Researcher: The target is an antibiotic biosynthesis monooxygenase from Flavobacteriaceae.

Target sequence: MKKSYLTVVAKIEVNETDKTSMLSELKQLVSKSKTEEGNIDYILHTDNDNPNEFFVFEQWTNTEALKKHSQSKHYMQFKKASEGKLKEFVVHKMTEMVI

Starting nanobody, numbered sequentially along the chain: QVQLQESGGGLVQAGGSLRLSCAASGSTLSNYFFGWYRQAPGKEREQVAGIFSDGTTDYADSVKGRFTISRDNDTVYLQMNSLKPEDTAVYYCAAQLEEGLYTLDLEIYWGQGTQVTVSS

The predicted pose of the binder on its target:
């Protein structure tokens, strides 16, 4: 059985030389994303073993909310600001299983 | 490698309607998000409507209930009803690969724009 909400984990590895600026951009992204209709959680994490890796844990009420997030002004601003400054950007879109 | 050509702009009286078209060519476009954007003089370009490959749509609050975005395989449309003078702008079609939204490879293809002028 599966839950109806979506879980998203985004892995974001920044270039070392851009870490300070990209962390600032990530904080702005988080702040604005929490205000979106259909956002349940949007939480920035640092990786304890890899200092240039960040993870964003997200939950969204449905696929429509997540799609609208991907086209939001703050998401697109983050993508533009990140140009040439990331080593990796990977998104996993997931559905919680009931066990 | 996506080329976009807008058409259907023009001069129209307030309360009137226009239908914009965006002809897309280049590669298979079934995995693309398409958006209509507009830019009035002295203002930032803003998204007014968008459509995903699965038909999911999104609209700016300022146009909800008046504008409708739709697509077939090669063409994206914007039906604009109940036009107001504040809708006057250059309208742009844009395309993005949907998977690119979640990767490093985000590229946006733009048309050259079509002018819409709404007289009072």

Modeller: Every structure and binding outcome here is a model's prediction, with nothing measured by assay.

Researcher: How does Y102V rank against the starting design?

Modeller: Below it in predicted binding. The binder's Tyr102, in CDR3, rests against the target's Ser70 and Val91. With valine, no reliable binding arrangement emerges, perhaps because the short side chain cannot cover the same surface.

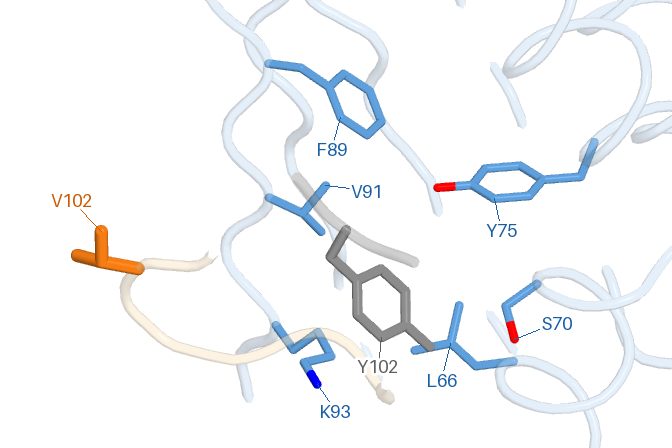
Y102V overlaid on the earlier pose near target Ser70 and Val91, with the old side chain gray, the new one orange and target residues blue. These views use one predicted model apiece and draw its polar contacts as dashes; the text goes by what most predictions agree on, which may be fewer bonds.

Researcher: How does F52D compare with the running best in affinity?

Modeller: It is predicted to fall far short. The binder's Phe52, in CDR2, lies against target Lys67 and Gln71, and the aspartate variant has no dependable placement. Although an acid could pair with lysine, this spot seems to need a broad nonpolar face.

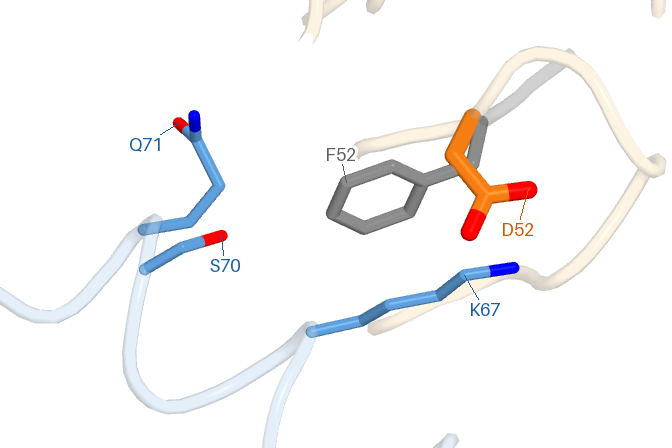
F52D overlaid on the earlier pose, with target Lys67, Ser70 and Gln71.

Researcher: Would T103W be a stronger or weaker candidate?

Modeller: Much weaker, the prediction suggests. The binder's Thr103 makes a backbone hydrogen bond to target Lys79. Tryptophan leaves the docking uncertain, possibly because its bulk keeps the loop from approaching closely.

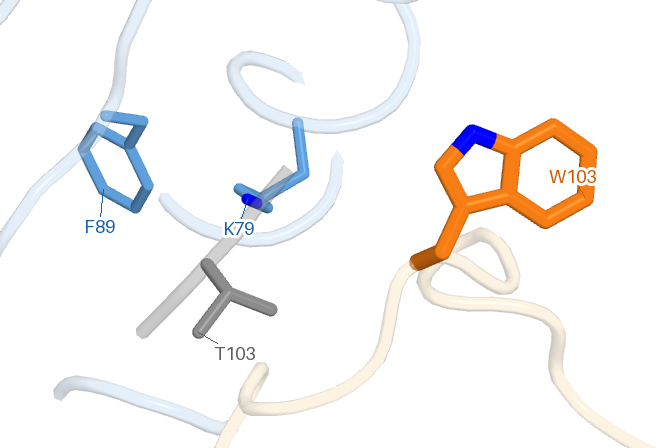
T103W overlaid on the earlier pose, with target Lys79 and Phe89.

Researcher: Which way does G100W/L101H/T103E/I108Y move binding?

Modeller: Sharply downward, as modelled. In CDR3, Leu101 touches target Ser70 and bonds through the backbone to Tyr75, Thr103 holds Lys79, and Gly100 and Ile108 only graze Lys79 and Met76. The variant finds no convincing fit. Added bulk may crowd the loop, but no single change can be blamed.

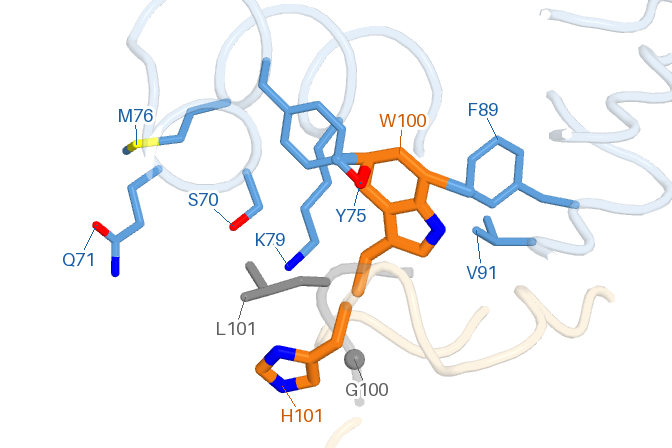
L101H and G100W, with target Ser70, Tyr75 and Lys79.

Researcher: Is T56I worse at binding than the running best?

Modeller: No, it is predicted to be better, and becomes the running best. In CDR2, Thr56 leans on target Lys67, whereas isoleucine settles against Glu64. The binder's Tyr102 also gains contact with Lys93. The larger nonpolar side chain plausibly covers the carbon portion of Glu64.

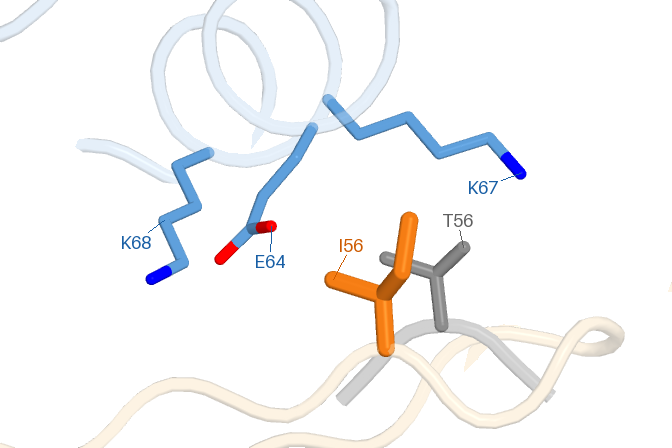
T56I, with target Glu64, Lys67 and Lys68.

Researcher: With Ile56 carried forward, is F52E/D54L/Y102I/L104W a stronger binder?

Modeller: No, it is expected to be far weaker, with no trustworthy docking. It replaces the rings of Phe52 and Tyr102, removes Asp54's salt bridge to target Lys67, and enlarges Leu104, which nestles against target Leu86, Glu88 and Phe89. Any of these could contribute.

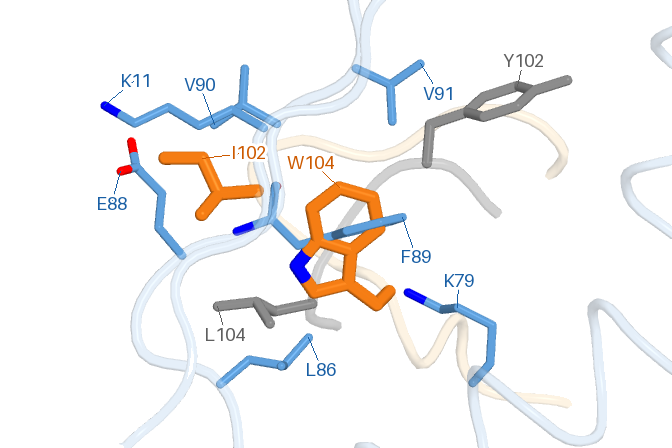
Y102I and L104W overlaid on the earlier pose, with target Leu86, Phe89 and Val91.

Researcher: Where does F33L/D54E/L101N/T103I rank?

Modeller: Far below the running best in predicted binding. The change at Phe33, in CDR1, removes a ring from target Gln71. The others lengthen the acid facing Lys67, make Leu101 polar beside Ser70 and Gln71, and enlarge Thr103 by Lys79. No clear arrangement results, so their effects cannot be separated.

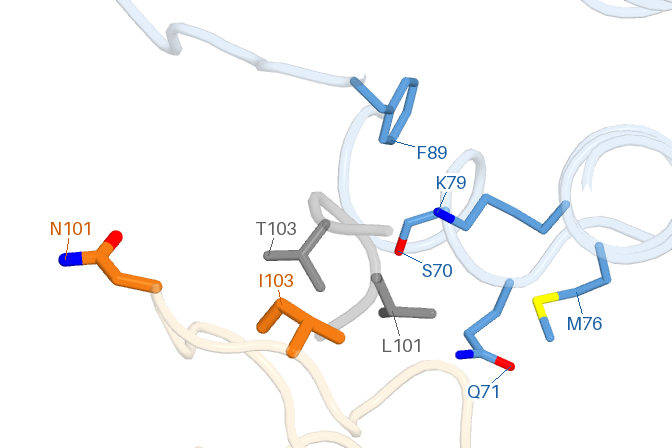
L101N and T103I overlaid on the earlier pose, with target Ser70, Gln71 and Lys79.

Researcher: How does D54R compare in affinity?

Modeller: It falls well short in the prediction, and cannot be placed reliably. Arginine replaces the CDR2 aspartate that pairs with target Lys67, probably turning an attraction into repulsion between positive charges.

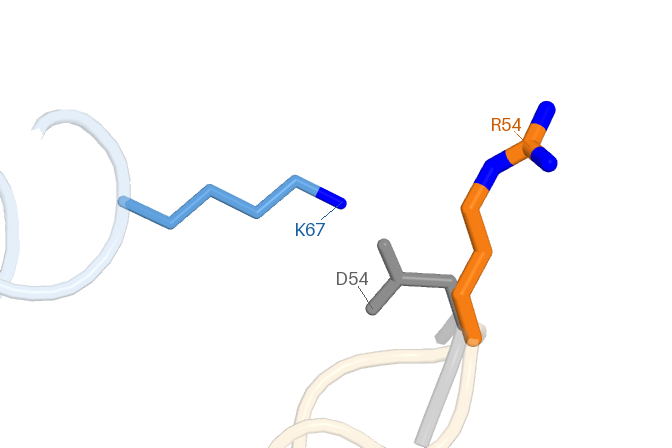
D54R overlaid on the earlier pose, with target Lys67.

Researcher: Would T103S/D105N/I108A be stronger or weaker?

Modeller: Weaker, by the prediction. Ser103 keeps the backbone bond to target Lys79, Asn105 adds one where aspartate had no lasting contact, and the binder's Leu106 reaches Glu83. However, Ala108 loses isoleucine's light touch on Met76, and the binder's Gln96 loses its hydrogen bond to Gln71. These mixed contacts do not clearly explain the decline.

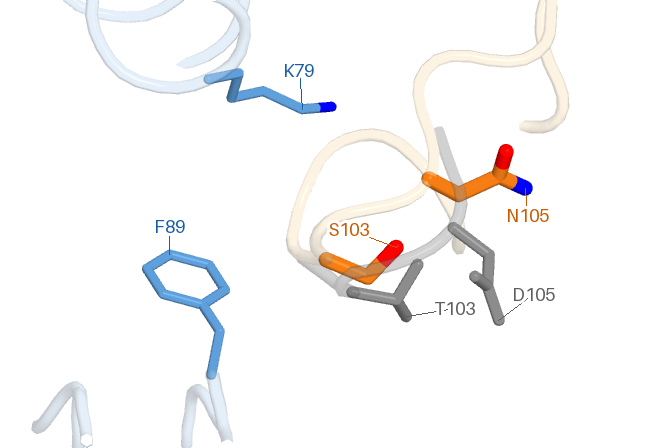
T103S and D105N, with target Lys79 and Phe89.

Researcher: In which direction does E98Q shift binding?

Modeller: Steeply downward in the model, leaving the placement unresolved. Glu98, in CDR3, only brushes target Lys67, which hardly explains so large an effect. Its charge may attract nearby target lysines or help shape the loop.

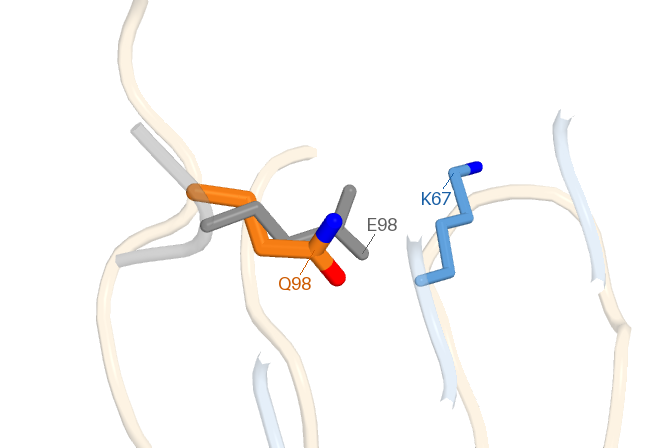
E98Q overlaid on the earlier pose, with target Lys67.

Researcher: Is L101F/Y102W/D105N worse than the running best?

Modeller: No, its predicted binding is better, so all three changes carry forward. Phe101 keeps leucine's contacts and adds a backbone bond to target Lys79, as does the binder's Gly100. Trp102 retains Ser70, Val91 and Lys93 while spreading onto Leu66, His69 and Tyr75. Asn105 just skims Lys79, Leu106 reaches Glu83, and Gln96 lets go of Gln71. The broader ring plausibly fills the space between target helix and strand, though its contribution is not isolated.

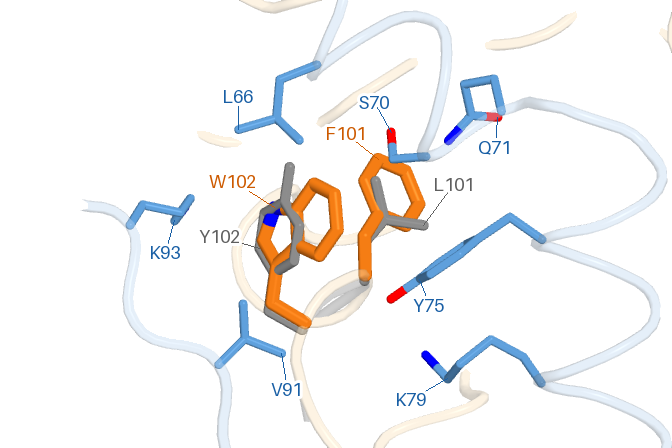
Y102W and L101F, with target Leu66, Ser70, Tyr75, Lys79 and Val91.

Researcher: Is D54Y a stronger binder?

Modeller: No, it is predicted to be much weaker, with no settled fit. Tyrosine cannot form aspartate's salt bridge to target Lys67. Together with the arginine result, this suggests that the short acid matters here.

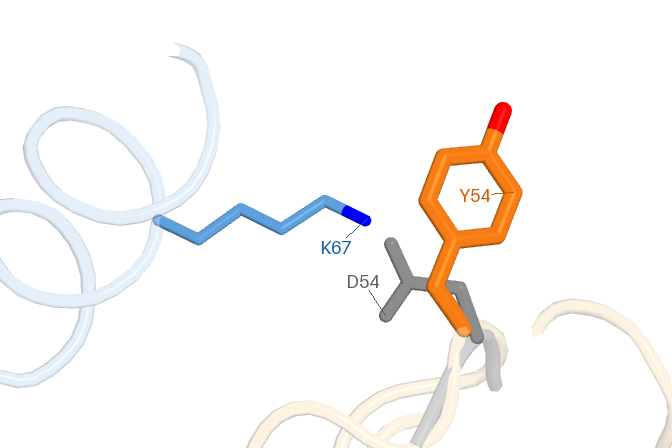
D54Y overlaid on the earlier pose, with target Lys67.

Researcher: How should F52Q/I56L/F101Y/L104I be ranked?

Modeller: Far below the running best in computed binding, and without a dependable arrangement. The changes reshape the side chains on target Glu64 and on Leu86 and Phe89, add a hydroxyl to the ring by Ser70, and remove the ring on Lys67 and Gln71. Losing Phe52 is a reasonable suspect given F52D, but the others may contribute.

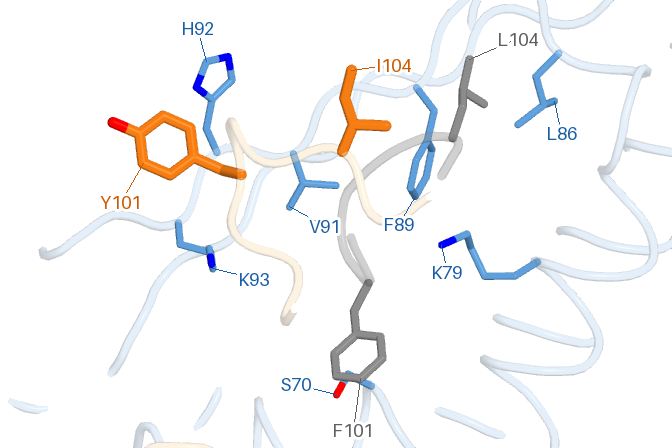
F101Y and L104I overlaid on the earlier pose, with target Ser70, Leu86 and Phe89.

Researcher: How does T103S alone compare?

Modeller: It closely matches the running best in predicted affinity, and is not adopted. Serine preserves the backbone bond to target Lys79, and the binder's Asn105 gains one too. Threonine's methyl group seems dispensable, as suits a contact made through the backbone.

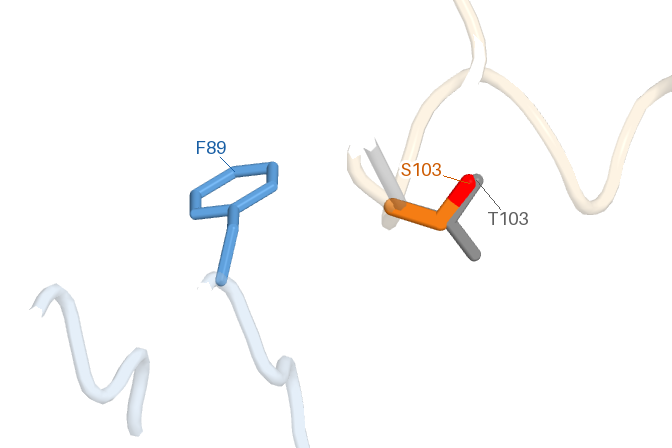
T103S, with target Phe89.

Researcher: Would F33Y/D58T/T103S/L106Y be stronger or weaker?

Modeller: Stronger, as modelled, and it becomes the running best. Tyr33 stays against target Gln71 and adds a hydrogen bond to it. Thr58, in CDR2, keeps aspartate's contact with Lys68 and also reaches Gln71. Tyr106 retains Lys79 and Glu83 while touching and hydrogen bonding to Ser82. Ser103 and Asn105 bond to Lys79 through the backbone, although Phe101 no longer does, and Trp102 leaves Lys93. Since T103S alone makes little difference, the gain probably involves the other changes, with both tyrosines pairing a ring with a polar contact.

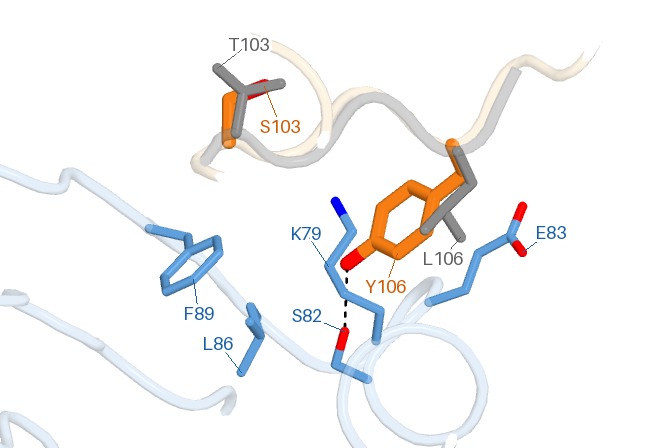
L106Y and T103S, with target Lys79, Ser82, Glu83 and Phe89.

Researcher: Which way does Y33H/T58L/F101Y/Y106F move binding?

Modeller: A long way downward in the prediction. His33 keeps both interactions with target Gln71, and Tyr101 adds a hydrogen bond to it. But Leu58 loses Lys68, Phe106 gives up Ser82 and Glu83 for Met76, and the binder's Asn105 loses its bond to Lys79. The missing hydroxyls at 58 and 106 may matter, though neither is tested alone.

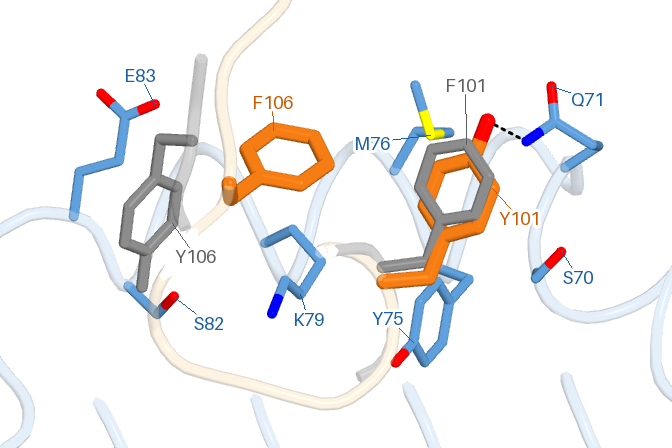
F101Y and Y106F, with target Gln71, Met76, Lys79, Ser82 and Glu83.

Researcher: Is I56V worse at binding?

Modeller: Yes, it is predicted to be worse. Valine still meets target Glu64 and also touches Lys67, but over in CDR3, Asn105 loses its bond to Lys79 and Tyr106 separates from Ser82. Isoleucine's extra carbon may help seat the whole binder, since both smaller residues, threonine and valine, fare worse.

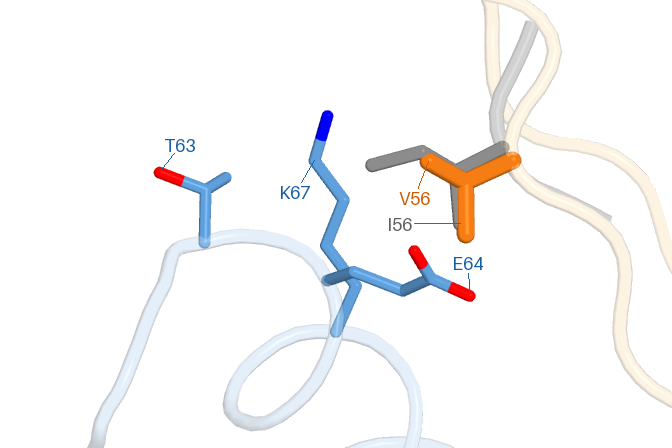
I56V, with target Thr63, Glu64 and Lys67.

Researcher: Is W102Y/N105S/Y106D a stronger binder?

Modeller: No, it is expected to be far weaker, and the binder shifts on the target. Tyr102 leaves tryptophan's site around target Leu66, Tyr75 and Val91 for Thr63, Lys67 and Lys93. Ser105 and Asp106 make no lasting contact, giving up Lys79, Ser82 and Glu83, and framework Gln47 loses its bond to Gln71. Binder residues 101 and 103 form new bonds to Lys93, which apparently cannot make up for the lost anchors.

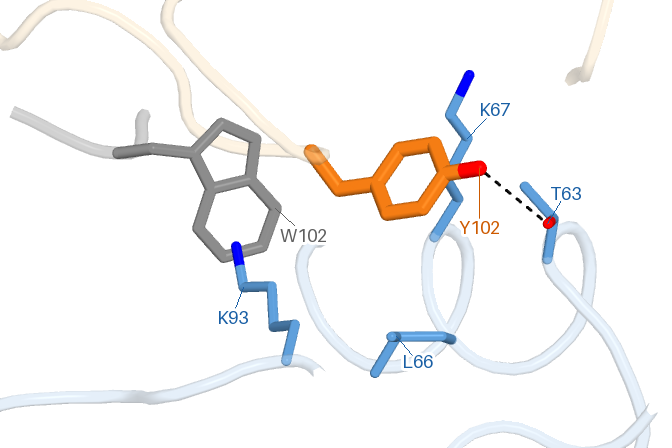
W102Y with the earlier binder overlaid on the new pose, showing target Thr63, Leu66, Lys67 and Lys93.

Researcher: Which design is best overall?

Modeller: The one carrying F33Y/T56I/D58T/L101F/Y102W/T103S/D105N/L106Y. It is predicted to bind far better than the start, with a confidently modelled interface.

Its sequence is: QVQLQESGGGLVQAGGSLRLSCAASGSTLSNYYFGWYRQAPGKEREQVAGIFSDGITTYADSVKGRFTISRDNDTVYLQMNSLKPEDTAVYYCAAQLEEGFWSLNYEIYWGQGTQVTVSS

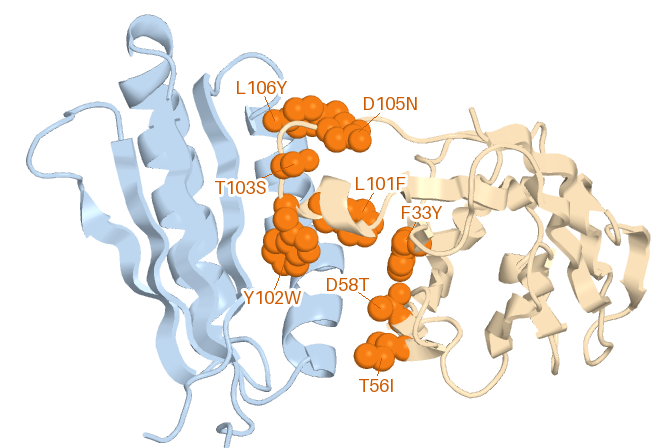
The whole final complex, with the target pale blue, the binder pale orange and side chains that differ from the start as orange spheres.

Researcher: What does this target want from a binder?

Modeller: Along the target's helical stretch from Glu64 to Gln71, the predictions favor isoleucine at binder position 56 against Glu64, aspartate at 54 paired with Lys67, and phenylalanine at 52 across Lys67 and Gln71. The binder's Tyr33, Gln47 and Thr58 complete the contacts around Gln71.

In CDR3, they favor a large aromatic at 102, with tryptophan spanning target Leu66, His69, Ser70, Tyr75 and Val91. Around it, the best design sets Phe101 against Ser70 and Gln71, Leu104 against Leu86 and Phe89, Tyr106 against Lys79, Ser82 and Glu83, and Glu99 in a salt bridge with Lys93. Target Lys79 is held by backbone bonds from Gly100, Ser103 and Asn105, with serine or threonine serving equally at 103. The new residues at 33, 58, 101, 102, 105 and 106 are supported only as parts of combinations.

The predictions argue against losing the ring at 52, shrinking 56 or 102, putting a bulky residue at 103, or removing the negative charge at 54 or 98, even though Glu98 makes little direct contact.